The target is a putative gamma-glutamylcyclotransferase from Euphyllophyta, and the binder is a 120-residue nanobody.

Target sequence: MSLKVNCGDTHNVFVYGSLLADEVVHVLLKRVPSTAPATLQHYHRFKIKDRVYPTILPVQNKKVTGRVLLDISGVELDILDEFEDVEYTRRDVEVSLMQNSEKLRVHAYVWSNPNDPNLYGEWDFEFTRMISSR

Starting nanobody: QVQLVESGGGMVQPGGSLRLSCAASGFTVSDYWMSWVRRAPGKGPEWVSDILKSGSIIYYADSVKGRFTISRDNAKNTLYLQMNSLKPEDTALYYCVKISGNQHFFQLSWGQGTQVTVSS

Folding the sequences together gives this model.
Amino acid sequence: MSLKVNCGDTHNVFVYGSLLADEVVHVLLKRVPSTAPATLQHYHRFKIKDRVYPTILPVQNKKVTGRVLLDISGVELDILDEFEDVEYTRRDVEVSLMQNSEKLRVHAYVWSNPNDPNLYGEWDFEFTRMISSR
Amino acid sequence: QVQLVESGGGMVQPGGSLRLSCAASGFTVSDYWMSWVRRAPGKGPEWVSDILKSGSIIYYADSVKGRFTISRDNAKNTLYLQMNSLKPEDTALYYCVKISGNQHFFQLSWGQGTQVTVSS
Repeated sequence: MSLKVNCGDTHNVFVYGSLLADEVVHVLLKRVPSTAPATLQHYHRFKIKDRVYPTILPVQNKKVTGRVLLDISGVELDILDEFEDVEYTRRDVEVSLMQNSEKLRVHAYVWSNPNDPNLYGEWDFEFTRMISSR
Repeated sequence: QVQLVESGGGMVQPGGSLRLSCAASGFTVSDYWMSWVRRAPGKGPEWVSDILKSGSIIYYADSVKGRFTISRDNAKNTLYLQMNSLKPEDTALYYCVKISGNQHFFQLSWGQGTQVTVSS
């Protein structure tokens, strides 16, 4: 087994929206990193009033399905931070990998206002709504 | 209403220079991730250069590093691409692109493009 010299310099990021599309990731990072399907427990994916996109916040006994972008560099993490608006905050979370149930500590972008009255329901994921040109 | 209008393309000999401009309206250029994308005949899009919101993160494709410089002028709300030492392989339709979105939403807004032709 080979270990990277800069293991502390690499990051893993759980994504659950537009970054599920490899084309979007390529536009942002100029590459497509390795990925792994994963589930984030005790979070819920909400609709946002007057928005076409969802967000997540901690909710007991709920889950969010997505994927982990693996081996993200510090520079790439800065890029993702700039891509996300101030409406989201980067948090450390634990996900379960779908392939083997392994637990992994990762970054996720969660809603910045945990008491936002505009959050409701459950958002149904649609790739075409999350990828738009024009 | 978002609009992106490119200009400054034209014909130039190898080794020449051009400066492309992208006049933006309906939004503030410095609030967004902006990009120059080119499409050469028979090829897919190539991401040439990006400037992120902060202005401190700038990307150049390997094929243009050292020859092209992306910049913006906030007072004129305009994005630029300075192209020096032009080569025939730089011939393409060049687009100004506004990248917006977040984890859940991703949107590209494209200009109509400006043609750059480099030939002897």

Numbering runs sequentially along each chain, without an antibody scheme. The target's site combines a helical surface (V24, V27, L28, I79, E82, F83), approached by the nanobody's three CDRs and framework, with a region around Y16, S18, Y53 and Y88 that receives CDR3. Every structure and outcome here is computed, and none is measured in the laboratory. Each candidate is compared with the parent sequence, the best design up to that point.

## Candidate 1: W33Q

The binder bearing W33Q, in CDR1, is predicted to underperform the parent sequence. Tryptophan rests against target L28 and I79, whereas glutamine only grazes L28. A hydrophobic contact is thus given up, and the mutation is discarded.

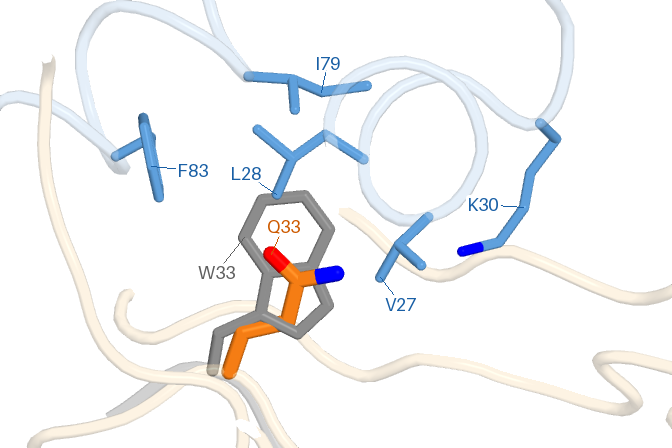
W33Q near target L28 and I79, with the old side chain gray, the new one orange and target residues blue. The close-ups each come from a single predicted structure, whose polar contacts are dashed; the text follows the consensus of the predictions, so the two can differ.

## Candidate 2: F106Y

Next to the parent sequence, the CDR3 variant F106Y is predicted to bind worse. Tyrosine keeps target V24 and V27 but loses L28 and F83. Its hydroxyl probably suits this nonpolar patch poorly, and F106 stays.

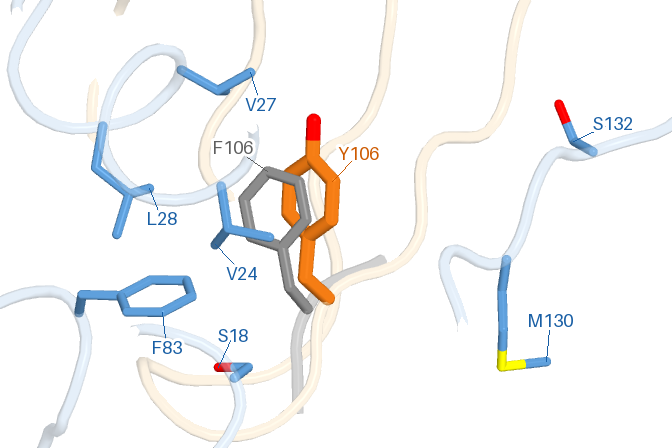
F106Y among target V24, V27, L28 and F83.

## Candidate 3: N102W and L108V

Together, N102W and L108V in CDR3 make for a far worse predicted binder. In the parent sequence, N102 makes a backbone hydrogen bond to target S18 and lies against Y88, while binder L108 merely brushes target S132 and S133. The variant cannot be placed reliably, so no new contacts explain the loss. Both mutations are dropped.

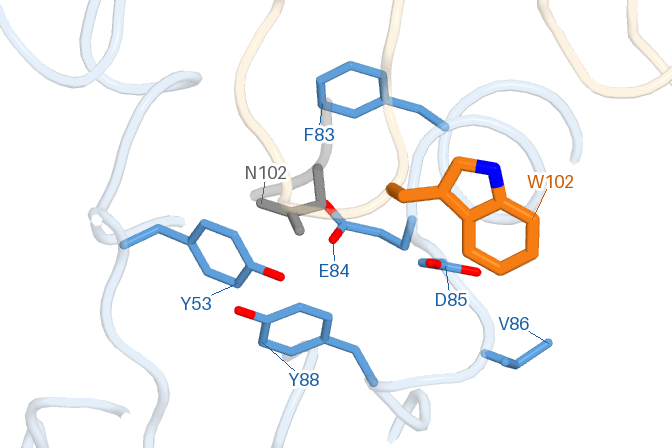
N102W, overlaid on the parent's pose, near target E84, D85 and Y88.

## Candidate 4: H104W

With H104W in CDR3, the modelled grip on the target tightens. Like histidine, tryptophan contacts target Y16, Y53, P54 and Y88, but it also reaches G17 and R45 and adds a backbone hydrogen bond to S18. These gains apparently outweigh the lost hydrogen bonds to target Y16 and P54. H104W enters the parent sequence.

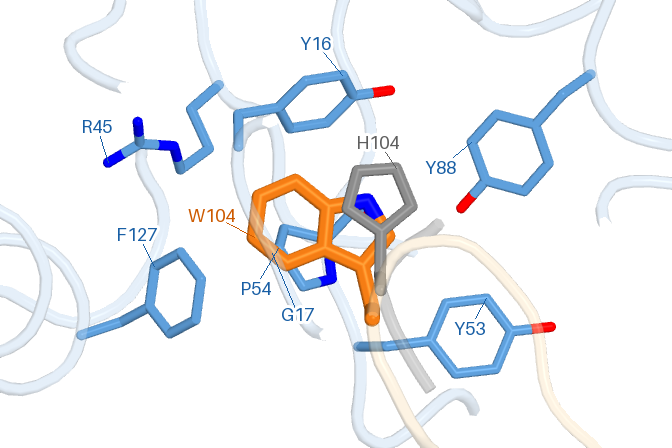
H104W among target Y16, G17, R45, Y53, P54 and Y88.

## Candidate 5: Q103E and W104G

Set against the parent sequence, the variant with Q103E and W104G is predicted to bind tighter. Glutamate gains hydrogen bonds to the backbone of target Y16 and G17, despite sitting near the like charge of E84. Glycine gives up the tryptophan's extensive packing, while binder N102 and F106 gain hydrogen bonds to target E87 and M130, respectively. The loop may be settling differently, but neither mutation can be credited alone. Both are carried forward.

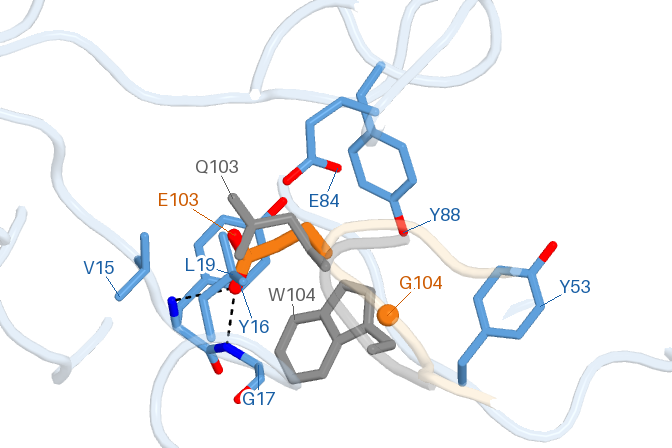
Q103E and W104G near target Y16, G17, Y53, E84 and Y88.

## Candidate 6: W33Q

On the updated parent sequence, the binder bearing W33Q is predicted to perform about the same. Packing against target L28 and I79 again shrinks to a light touch on L28, so the local contacts do not explain why this mattered earlier. Perhaps the altered CDR3 compensates. W33 is retained.

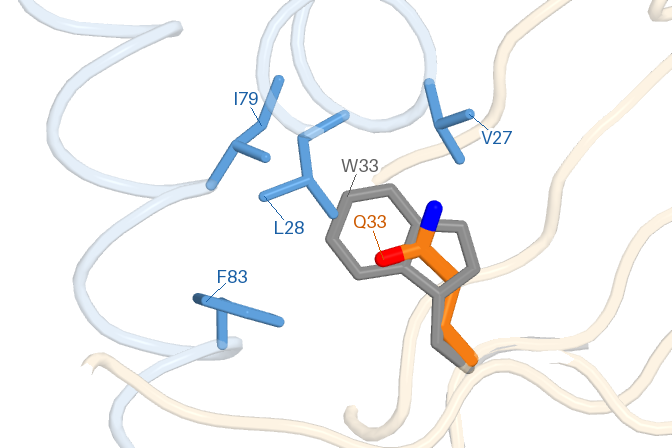
W33Q beside target V27, L28, I79 and F83.

## Candidate 7: G104S and F105Y

Compared with the parent sequence, the variant with G104S and F105Y is expected to bind better. Where glycine made only glancing contacts, serine meets target R51 and hydrogen-bonds with Y88 and the backbone of Y53 and P54. The ring at binder position 105 moves from target Y53 and M130 to R51. The new hydrogen bonds plausibly help, although the two contributions are not separated. Both mutations join the parent sequence.

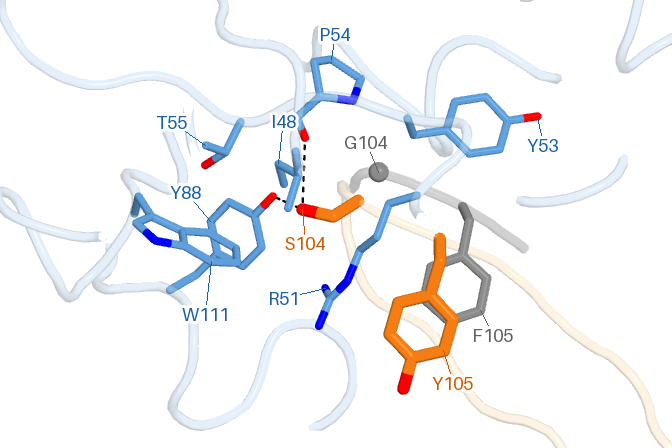
G104S and F105Y near target R51, Y53, P54 and Y88.

## Candidate 8: N102E

N102E makes for a far worse binder in the prediction. Asparagine lies against target E84 and hydrogen-bonds to E87, so a negative charge here may be repelled. The variant has no dependable placement to confirm this, and N102 stays.

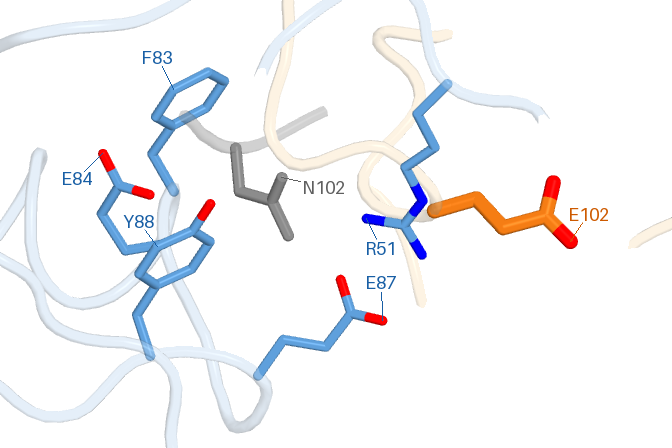
N102E, overlaid on the parent's pose, near target E84, E87 and Y88.

## Candidate 9: S56R and I99Q

With S56R in CDR2 and I99Q in CDR3, the computed grip loosens. Serine only skims target E82, and arginine finds no stable partner. Isoleucine packs against target V27, which glutamine scarcely reaches. The lost nonpolar contact is a plausible cause, but it is not isolated. Neither mutation is kept.

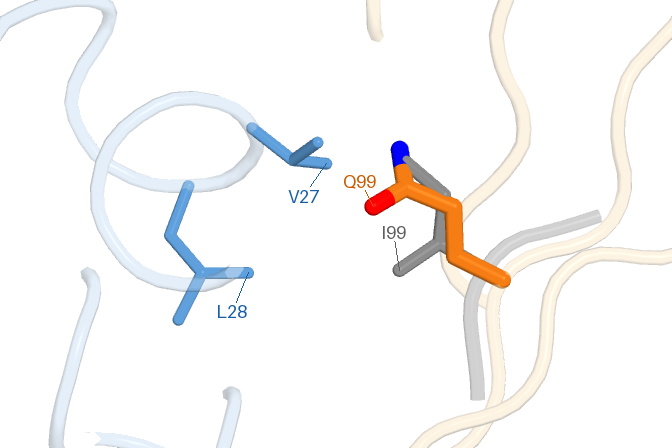
I99Q beside target V27 and L28.

## Candidate 10: K53N and S54V

Relative to the parent sequence, the CDR2 variant with K53N and S54V is predicted to bind more weakly. Lysine's salt bridge to target D85 disappears, as does serine's side-chain hydrogen bond to E82. Both new residues contact target E82, and asparagine adds a hydrogen bond there, but this seems insufficient compensation. The pair is discarded.

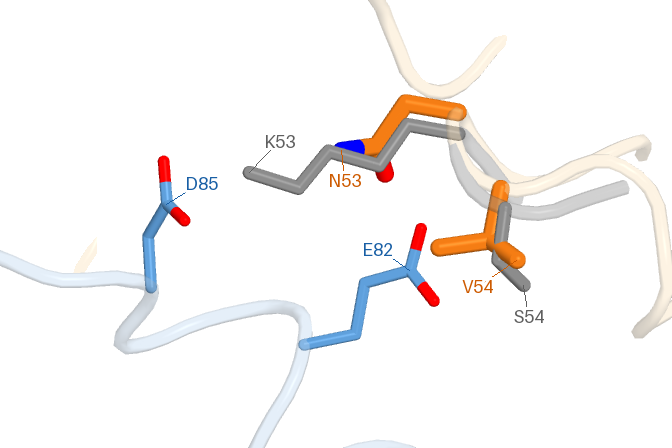
K53N and S54V beside target E82 and D85.

## Candidate 11: Y59F

The binder bearing Y59F, in CDR2, is expected to perform like the parent sequence. Either ring lies against target K30, suggesting that the hydroxyl contributes little. Y59 remains.

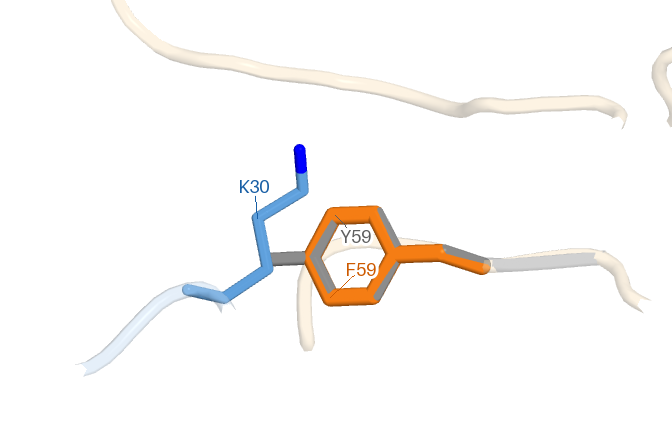
Y59F beside target K30.

## Candidate 12: E103F

Next to the parent sequence, the E103F variant is predicted to bind far worse. Glutamate hydrogen-bonds to the backbone of target Y16, G17, S18 and L19, a stretch leading into a helix, where amide groups often welcome a carboxylate. Phenylalanine still touches target V15 and L19, but its ring cannot make those bonds. Binder K53, N102 and S104 also each lose a polar contact, suggesting that E103, which is retained, anchors the wider interface.

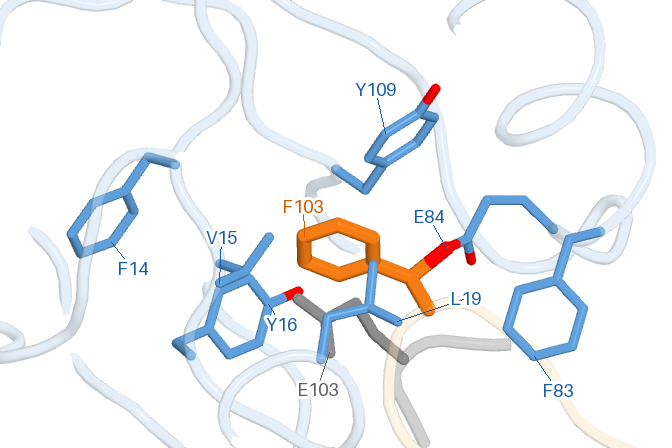
E103F among target V15, Y16, L19, E84 and Y109.

## Candidate 13: W33Q and S104R

Combining W33Q with S104R makes for a much poorer predicted binder. Glutamine gives up close packing against target L28, I79 and F83, while arginine replaces serine's hydrogen bonds to target Y53, P54 and Y88 with faint contacts. The milder results for W33Q alone cast suspicion on arginine, although they come from earlier parents. Both mutations are dropped.

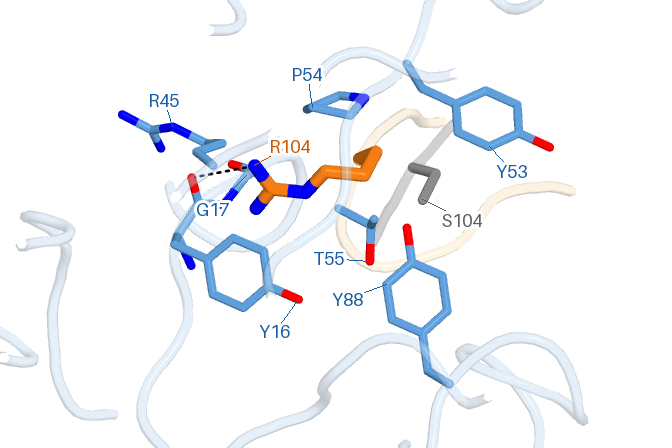
S104R near target Y53, P54 and Y88.

## Candidate 14: D50N and I57L

The modelled grip of the CDR2 variant with D50N and I57L loosens. Neutral asparagine cannot keep the salt bridge to target K30, and the binder's framework W47 also loses that lysine. Leucine retains target D78 but not isoleucine's contacts with I79 and E82. Either loss could matter, and the parent sequence stands.

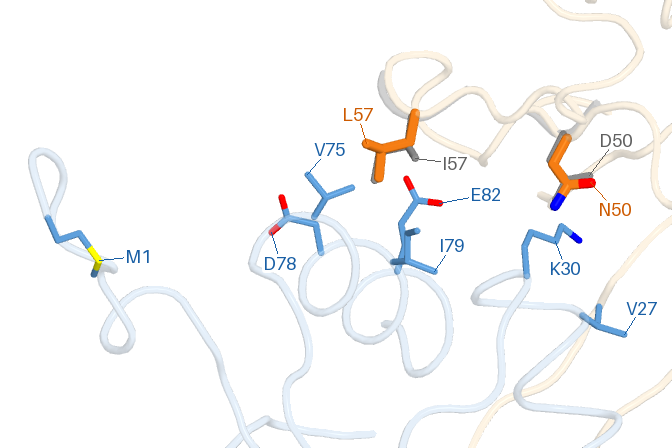
D50N and I57L near target K30, D78, I79 and E82.

## Candidate 15: N102W

Against the parent sequence, N102W alone gives far weaker predicted binding. As in candidate 3, no reliable complex emerges, this time without L108V. Tryptophan may be too bulky for the space asparagine occupies beside target E84, E87 and Y88. Taken with N102E, this suggests a need for a compact, neutral polar residue, and N102 stays.

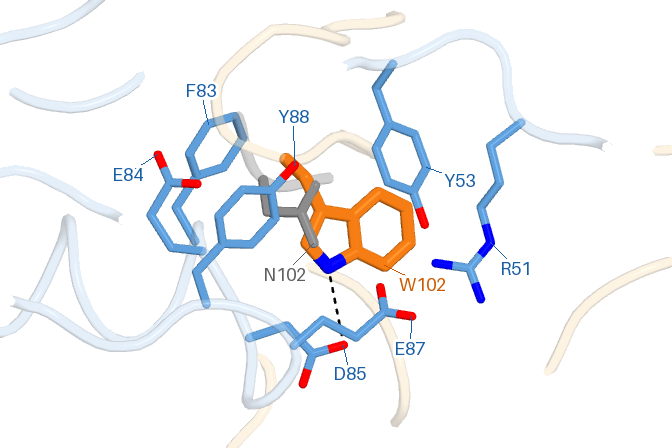
N102W, overlaid on the parent's pose, near target E84, E87 and Y88.

## Candidate 16: S104R and Y105F

The binder bearing S104R and Y105F is predicted to fall far below the parent sequence. Arginine gains a salt bridge to target E87, but approaches the positive R51 and loses serine's side-chain hydrogen bonds to P54 and Y88. Phenylalanine loses tyrosine's packing against target R51. Both candidates containing S104R fare very poorly, which implicates arginine without isolating it. Neither mutation is kept.

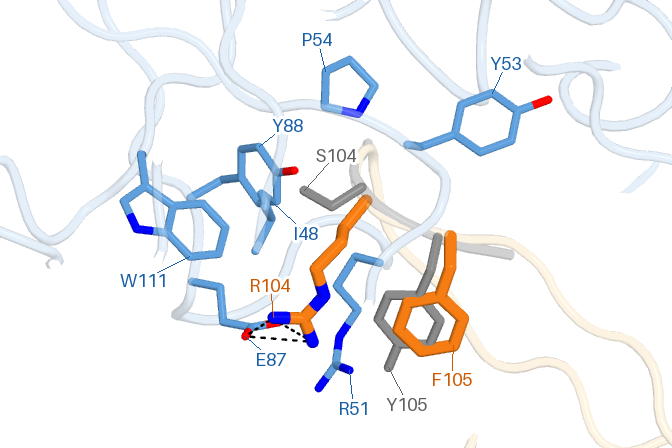
S104R and Y105F near target R51, Y53, E87 and Y88.

## The resulting design

The best design is candidate 7, which differs from the start by Q103E, H104S and F105Y. It is predicted to bind far better than the starting nanobody, through a confidently modelled interface.

Final nanobody: QVQLVESGGGMVQPGGSLRLSCAASGFTVSDYWMSWVRRAPGKGPEWVSDILKSGSIIYYADSVKGRFTISRDNAKNTLYLQMNSLKPEDTALYYCVKISGNESYFQLSWGQGTQVTVSS

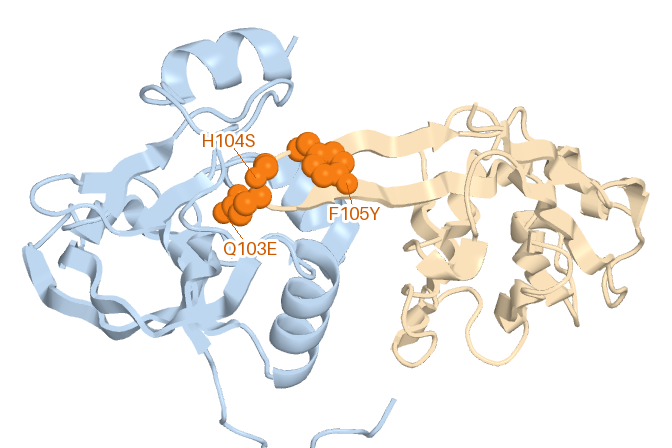
The final complex, with the target pale blue, the binder pale orange and side chains that differ from the start as orange spheres.

The predictions favor a CDR3 held by hydrogen bonds, many to the target's backbone. That means a compact, neutral asparagine at binder position 102, glutamate at 103 facing target Y16 to L19, and serine at 104 paired with tyrosine at 105. Size alone does not govern position 104, since both tryptophan and glycine appear in improved candidates.

Around this core, they favor nonpolar F106 and probably I99 against the target's V27 patch, with W33 mattering in some backgrounds. Paired mutations support keeping binder D50 and K53 opposite target K30 and D85, and binder S54 and I57 beside target E82, while binder position 59 accepts tyrosine or phenylalanine. In the binder, the predictions disfavor bulk or negative charge at 102, phenylalanine at 103, a ring hydroxyl at 106 and, most likely, arginine at 104.